A tryptophan stands out on a largely nonpolar stretch of strands in this target, a pyridoxamine 5'-phosphate oxidase family protein from Chloroflexota. All structures and binding effects described here are predicted by computation, and none is an experimental result.

Target sequence: MTAGETAVSAGDRRVREALRRAMIARIATVTPGGWPLIMPLYFVVLDGHVYMNNAATSPTVKNIVAHPRALVVLQLREGEVVRVRGAARYLRDDDTRRRVVRATLPKYVLRPRALWFMLRNLRRVSMRGRYVGERPDTGMIEVTPDSYSVGPV

Starting binder, 93 residues: MKKKLKDLSDDEIWEFVESLESIFSYFFKFSPNLTDEELYKLSNDLNDVFRKFLERGAKTKEAKIELLKDLKKIFLKYFDDDDINFDDLEDLL

The predicted pose of the binder on its target:
Amino acid sequence: MTAGETAVSAGDRRVREALRRAMIARIATVTPGGWPLIMPLYFVVLDGHVYMNNAATSPTVKNIVAHPRALVVLQLREGEVVRVRGAARYLRDDDTRRRVVRATLPKYVLRPRALWFMLRNLRRVSMRGRYVGERPDTGMIEVTPDSYSVGPV
Amino acid sequence: MKKKLKDLSDDEIWEFVESLESIFSYFFKFSPNLTDEELYKLSNDLNDVFRKFLERGAKTKEAKIELLKDLKKIFLKYFDDDDINFDDLEDLL
């Protein structure tokens, strides 16, 4: 609950815009000892759930196993963010993987805007492999939202 | 007198996490020209500073002063804006 933050519903136009347009999410998780860890990840949305690929050995995934909640932060515009809170779990099944890959392609590979973004970053270290769900050590973080807010940065 | 992190309720932990995330959002506001690798490194630097802040006792005046000092160093490491004004960052603390 940060200053200037307003609770909103899943149907709020700003929430929907952020979930559709944002290219990078920040995910906040908590270690077993109560320490925050905040990491940037690419994401897709399927049936109201937020999915992020990550290695099973990552600290973020270890945190989710210990404390199955997450905060997902999406940049809406300069100076404004959408915060999505919910239960988190880590999935490795082939059906979810295929669904996430199918959503990832049109967002990050096949759209003209996404292709332009990737071309600008082509000669730099790329997070693209994480988004395509490359095997064998990669699974899917799933966040099931239970509340949303919009606020200033 | 000192609270350990594992002695906090879940609500208290997440209020604290969200407060620290606001600092993270501040830095990411300036990041549109950073590469994916630079974003990852910035995130690691911020997480390290947050860990040091918590180890110093968090909420104490001394811990907040050191946090602000560390955050200014990180800002200058990643951003070359000569018009840097840390008032907004100080206000978050």

That tryptophan is the target's Trp35, followed by Pro36, Leu37, Ile38, Met39 and Pro40. The binder's second helix runs along this stretch, while its first helix reaches from the target's Val30 to Arg26, Arg83 and Arg85. Each mutant is compared with the reference, the best design so far, which is initially the starting binder.

## Mutant 1: positions 5 and 29

With isoleucine in place of Leu5 and aspartate in place of Lys29, the modelled interface deteriorates sharply. Ile5 keeps the loop's contact with target Gly34. Asp29 leaves target Glu78 and hydrogen-bonds to Gln75 and the Gly79 backbone. Elsewhere, the binder's second helix loses some contact with target Trp35 and Pro36, though neither mutation obviously explains this.

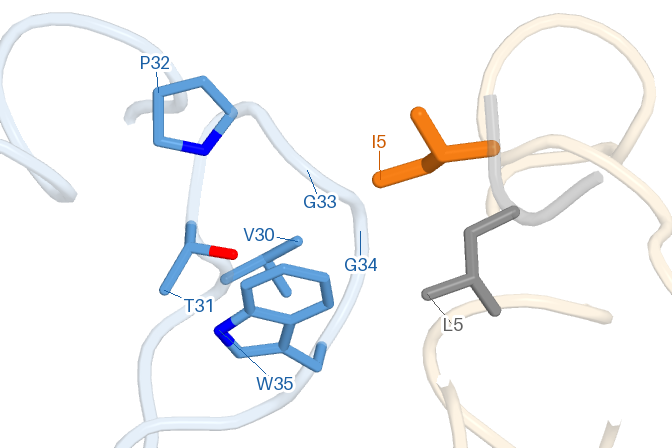
Isoleucine in place of Leu5 near target Gly34 and Trp35, with the old side chain gray, the new one orange and target residues blue. Throughout, dashed lines are the polar contacts of just the one model drawn; the description keeps to bonds found in a majority of the models.

## Mutant 2: positions 25 and 43

Alanine in place of Ser25, with glutamate in place of Ser43, is predicted to be strongly deleterious. Alanine lacks the hydroxyl that suited hydrogen bonding to target Arg26. Glu43 reaches target Asn54 and Thr60, but the binder shifts, and its Asp36 loses a hydrogen bond to target Tyr42. The long, charged side chain may fit poorly where serine nestled against target Met39 and Pro40.

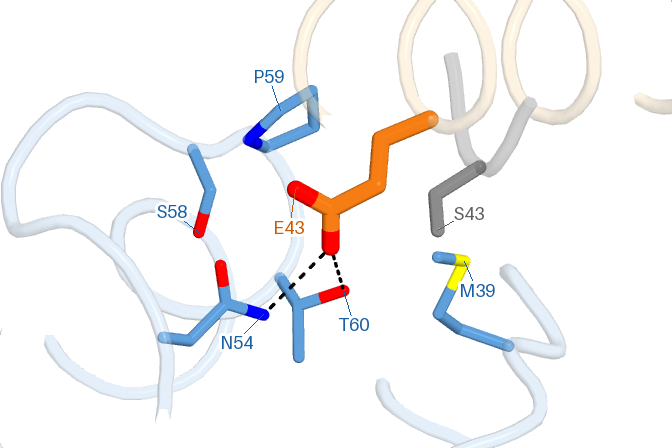
Glutamate in place of Ser43 near target Met39, Asn54 and Thr60, with the old binder laid onto the new pose.

## Mutant 3: positions 5 and 39

A mutant with phenylalanine in place of both Leu5 and Leu39 is predicted to bind much worse. Phe5 moves from target Gly34 to Trp35. Phe39 only grazes target Arg124, having left leucine's faint contacts with Ile24 and Pro40, and binder Thr35 loses Arg124. These modest changes do little to explain so large a decline.

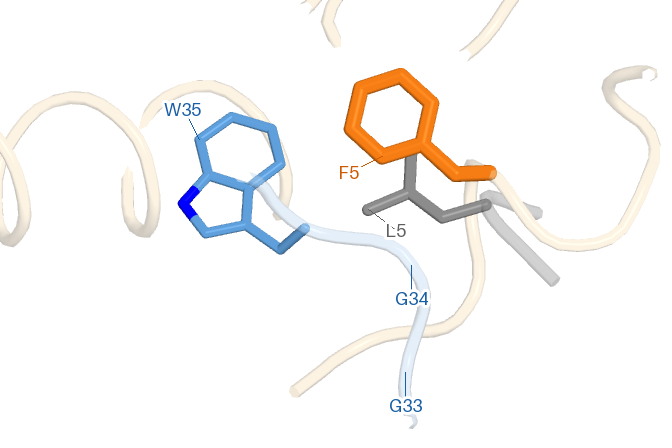
Phenylalanine in place of Leu5 beside target Gly34 and Trp35.

## Mutant 4: positions 14 and 21

Leucine in place of Trp14 and isoleucine in place of Glu21 make the modelled interface far worse, leaving no reliable placement for the binder. In the reference, Trp14 covers target Ala28, Thr29, Val30, Arg69 and Ala70, while Glu21 forms salt bridges with Arg26 and Arg83. Losing both a broad ring and a complementary charge probably unseats the first helix, although their shares cannot be separated.

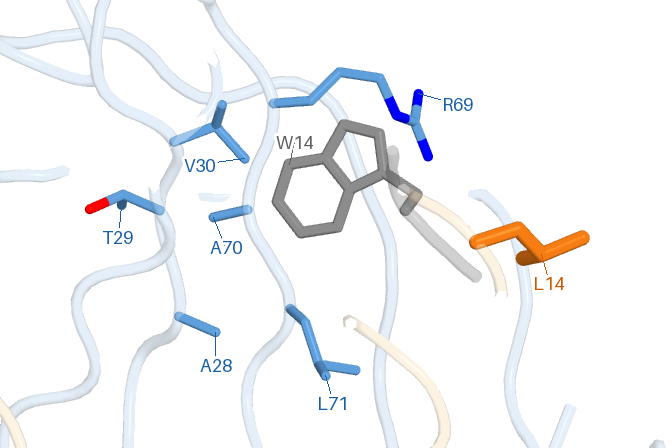
Leucine in place of Trp14 near target Val30, Arg69 and Ala70, with the mutant laid onto the earlier pose.

## Mutant 5: positions 26 and 54

The combination of alanine in place of Tyr26 and phenylalanine in place of Leu54 is predicted to be highly deleterious. Position 26 only brushes target Val153 with either side chain, and Phe54 meets target Trp35 and Pro36 as leucine did. Binder Trp14 loses target Ala28 and Thr29, and Ser43 loses Met39. A rigid ring at position 54 might disturb the fit, but the cause is uncertain.

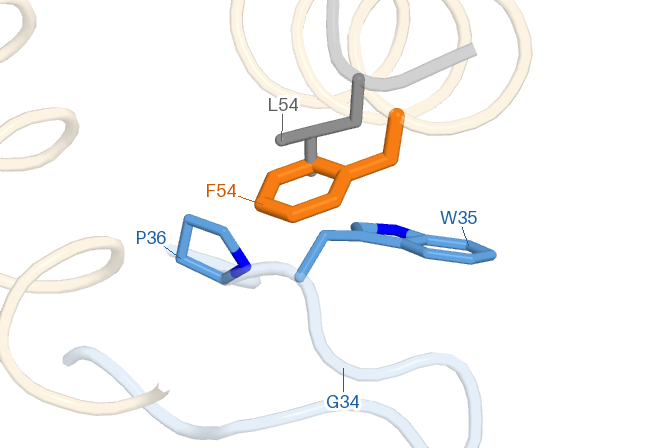
Phenylalanine in place of Leu54 beside target Trp35 and Pro36.

## Mutant 6: positions 28 and 29

Given serine in place of Phe28 and phenylalanine in place of Lys29, the design is predicted to bind far worse. The original ring lies against target Arg26 and Pro40, whereas serine scarcely reaches Arg26. Phe29 stays beside target Glu78, without lysine's positive charge. The binder shifts, suggesting that a ring one position along cannot replace the lost packing.

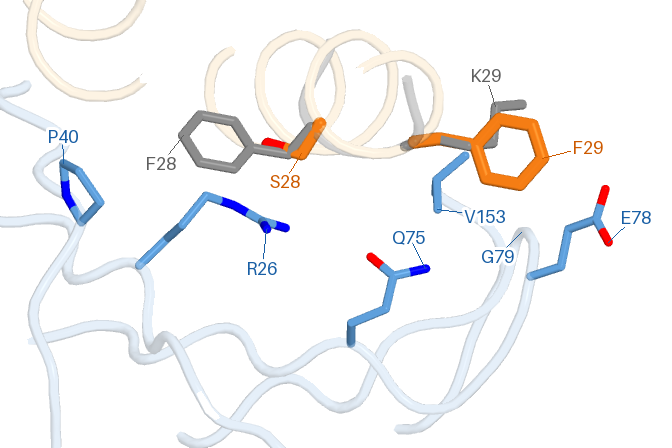
Serine in place of Phe28 and phenylalanine in place of Lys29 near target Arg26, Pro40 and Glu78.

## Mutant 7: positions 24 and 54

With alanine in place of Phe24 and methionine in place of Leu54, the modelled interface improves. Ala24 gives up target Arg26 and only skims Ile38, while flexible Met54 rests on Trp35. Binder Asn47 now reaches target Ile38, and Phe50 meets Pro36 and Ile38, so removing a bulky ring may let the second helix settle closer. Binder Trp14 again loses target Ala28 and Thr29, which therefore seem dispensable. Both mutations enter the reference.

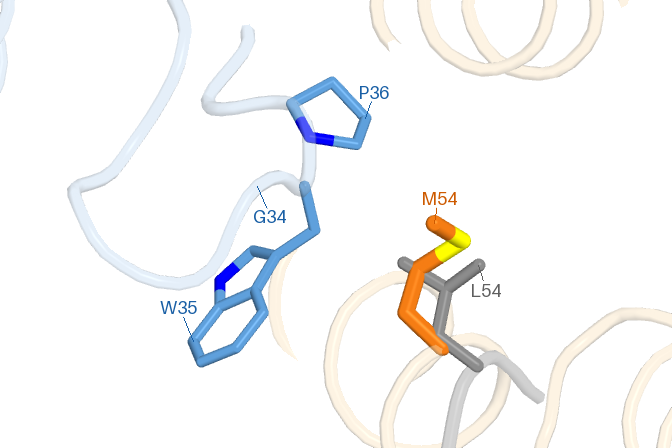
Methionine in place of Leu54 next to target Trp35 and Pro36.

## Mutant 8: positions 19 and 39

Isoleucine in place of Ser19, together with lysine in place of Leu39, is predicted to be beneficial. Position 19 has no lasting target contact before or after, and Lys39 stays at the fringe of target Ile24 and Pro40, so the effect appears indirect. Binder Leu20 gains target Leu37 and Ile38, and Glu18 hydrogen-bonds to the target's Met1 backbone, although Glu21 loses its salt bridge to target Arg26. Both mutations are carried forward into the new reference.

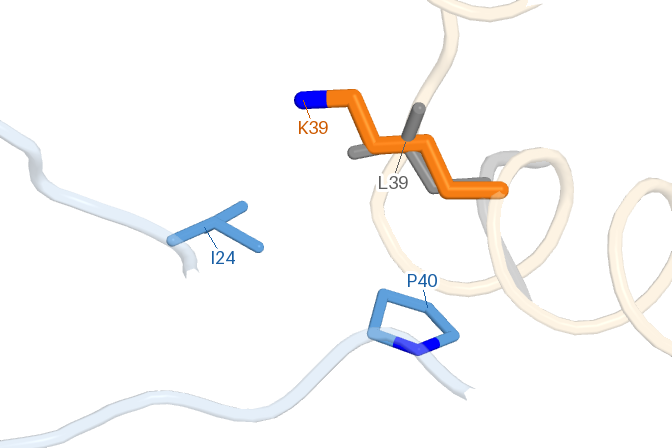
Lysine in place of Leu39 near target Ile24 and Pro40.

## Mutant 9: positions 5 and 10

Isoleucine in place of Leu5 and leucine in place of Asp10 are together predicted to be neutral. In this reference, position 5 lies against target Trp35, and either aliphatic isomer supplies that contact. Leu10 merely grazes target His67, so it probably buries little new surface. The reference stands.

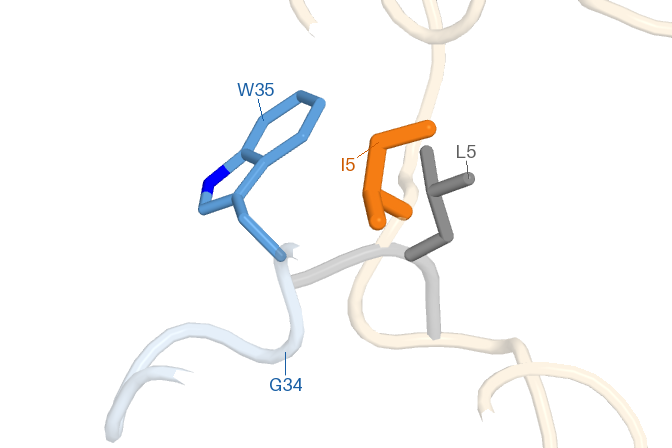
Isoleucine in place of Leu5 beside target Gly34 and Trp35.

## Mutant 10: positions 29 and 50

The modelled interface is about as good with aspartate in place of Lys29 and methionine in place of Phe50. Asp29 hydrogen-bonds to target Gln75 and the Gly79 backbone but sits near the like charge of Glu78, and Met50 has less contact with target Pro36 than the ring had. Gains and costs may cancel. Both mutations of mutant 1 have now appeared in neutral mutants, so their earlier cost may depend on their pairing or on the background. Neither Asp29 nor Met50 is kept.

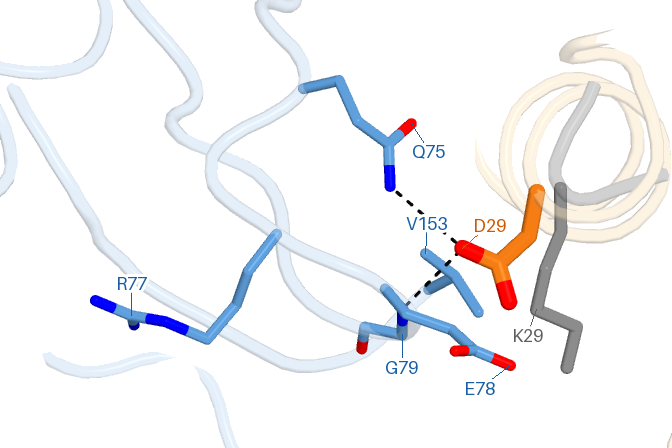
Aspartate in place of Lys29 near target Gln75, Glu78 and Gly79.

## Mutant 11: positions 5 and 52

A design with isoleucine in place of Leu5 and leucine in place of Lys52 is predicted to bind much like the reference. Ile5 again preserves the contact with target Trp35. Neither residue at position 52 engages the target steadily, so the added hydrophobic group seems to have no partner. The reference is unchanged.

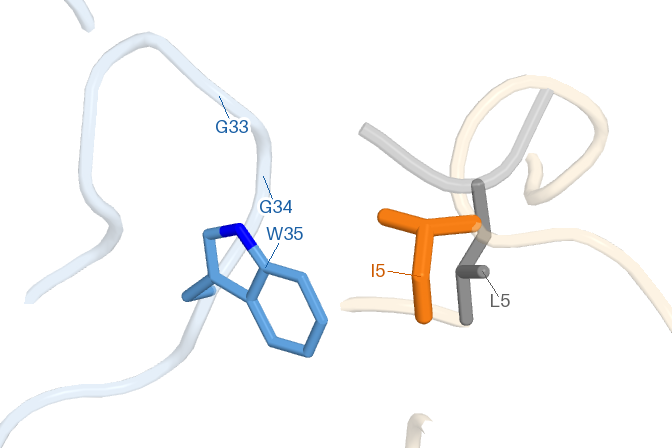
Isoleucine in place of Leu5 near target Gly33, Gly34 and Trp35.

## Mutant 12: positions 36 and 40

Phenylalanine in place of both Asp36 and Tyr40 is predicted to be neutral. Phe36 trades the hydrogen bond to target Tyr42 for packing against Ile24, Pro40, Leu41, Tyr42 and Met127, plus a backbone hydrogen bond to Asn121. Phe40 retains target Met39 and Pro40 without the tyrosine hydroxyl. The broader contact may only repay the lost polar bond, and the pair is not adopted.

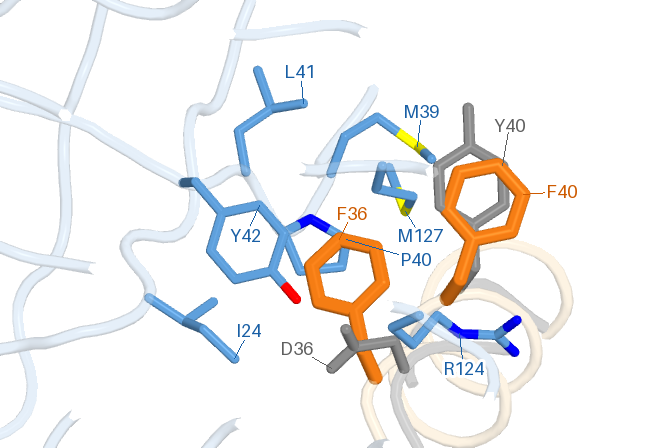
Phenylalanine in place of Asp36 and Tyr40 near target Ile24, Met39, Pro40, Tyr42 and Met127.

## Mutant 13: positions 17 and 50

When isoleucine comes in place of Val17 and tyrosine in place of Phe50, the modelled interface deteriorates markedly. Both still meet target Pro36, Ile17 adds Val30, and binder Trp14 gains target Leu71, so lost contacts do not explain it. The extra methyl group may crowd a snug site, or the hydroxyl may be poorly accommodated in nonpolar surroundings.

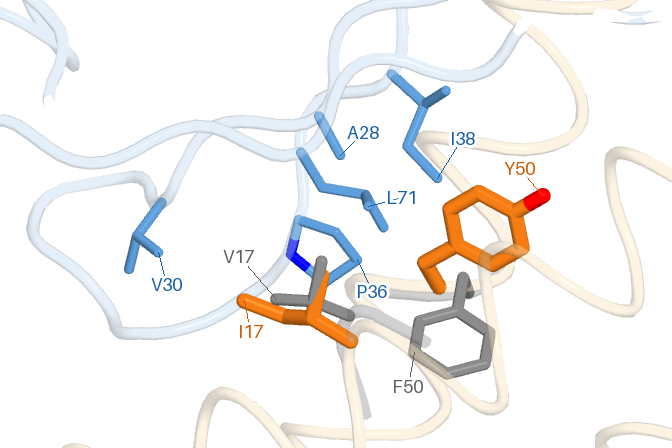
Isoleucine in place of Val17 and tyrosine in place of Phe50 around target Val30, Pro36 and Ile38.

## Mutant 14: positions 26 and 28

Histidine in place of Tyr26 and leucine in place of Phe28 give a mutant predicted to bind worse. His26 remains marginal to target Val153. Leu28 still meets target Arg26 but has no aromatic face to offer its guanidinium group. Binder Leu20 loses target Leu37 and Ile38, which new contacts from binder Glu18 and Ser22 apparently fail to offset.

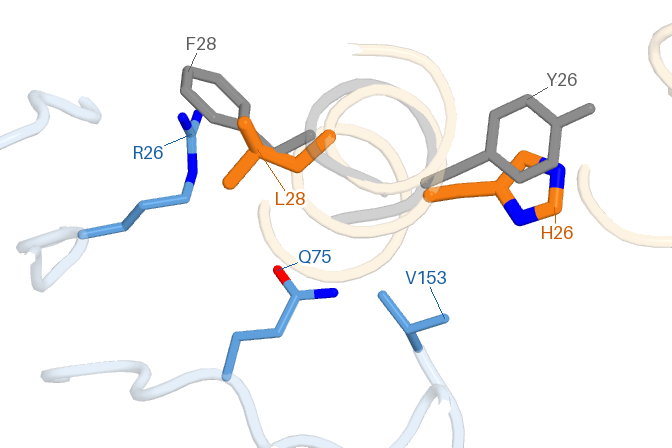
Histidine in place of Tyr26 and leucine in place of Phe28 near target Arg26 and Val153.

## Mutant 15: positions 21 and 28

Valine in place of Glu21, paired with histidine in place of Phe28, is predicted to be deleterious. Val21 keeps target Ile38 and Leu71 but loses Val73 and the salt bridge to Arg83. His28 adds a hydrogen bond to target Arg26, while binder Leu20 again leaves target Leu37 and Ile38. As in mutant 4, a branched hydrophobic residue seems a poor substitute for glutamate, though the second mutation may contribute.

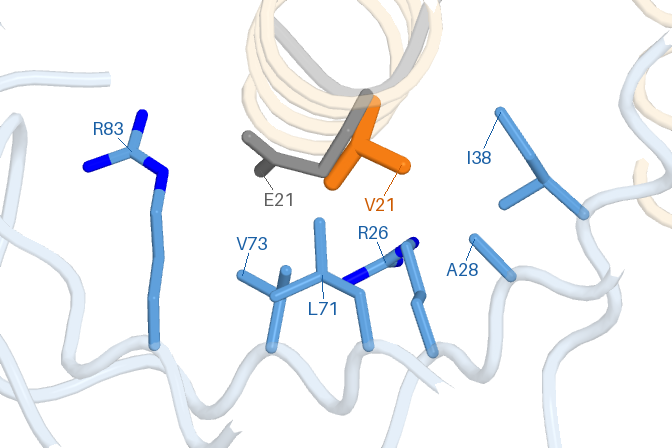
Valine in place of Glu21 near target Ile38, Leu71, Val73 and Arg83.

## Mutant 16: positions 3 and 18

Arginine in place of Lys3 and glutamine in place of Glu18 leave the modelled interface about level. Arg3 drops a faint contact with target Trp35. Gln18 replaces the salt bridge to target Arg85 with a hydrogen bond and exchanges the bond to Met1 for contact with Thr2. It also removes a like charge near target Glu5, which may compensate. The reference is retained.

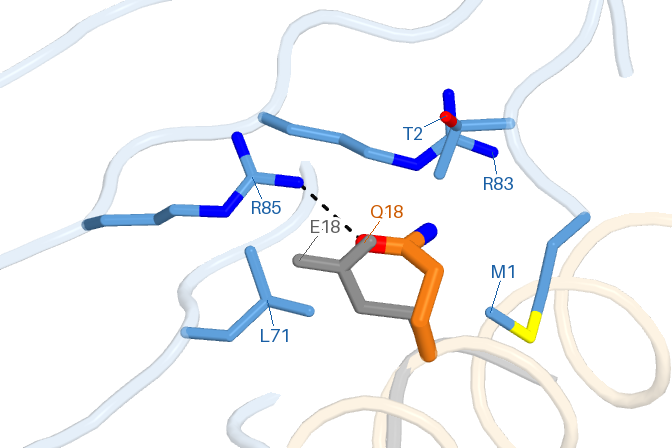
Glutamine in place of Glu18 near target Met1, Thr2 and Arg85.

## What the target asks of a binder

The best design is mutant 8, with isoleucine in place of Ser19, alanine in place of Phe24, lysine in place of Leu39 and methionine in place of Leu54. It is predicted to bind far better than the starting binder, and its modelled interface is a confident one.

Final sequence: MKKKLKDLSDDEIWEFVEILESIASYFFKFSPNLTDEEKYKLSNDLNDVFRKFMERGAKTKEAKIELLKDLKKIFLKYFDDDDINFDDLEDLL

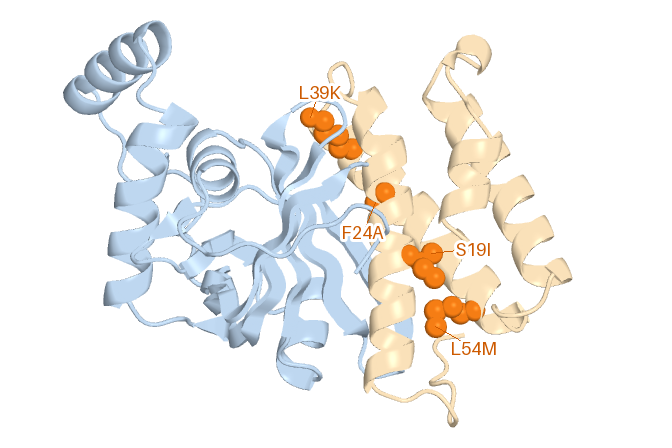
The final complex, with the target pale blue, the binder pale orange and side chains that differ from the start as orange spheres.

Because mutations come in pairs, preferences at single positions are inferences. The predictions favor close nonpolar packing along the target's Trp35 to Ile38, supplied by binder Leu5 (or isoleucine), Val17, Leu20, Phe50 and a flexible Met54, with a small residue at position 24. They also favor a broad ring at binder position 14 over target Val30, glutamate at 21 facing target Arg83, and phenylalanine at 28 against target Arg26.

In the favored design, small polar serines at binder positions 25 and 43 meet target Arg26 and Met39, respectively, and binder Asn47 bonds to the target's Ile38 backbone. Glutamate or glutamine at binder position 18 can serve target Arg85, and lysine suits the peripheral position 39.

The predictions argue against phenylalanine at binder positions 5, 39 and 54, against enlarging 17 and 50 together, and against replacing Glu21, Tyr26 or Phe28 in the pairings tried. They give no reason to add hydrophobic groups at 10 or 52, or to seek extra contacts that shift the helices from their seat.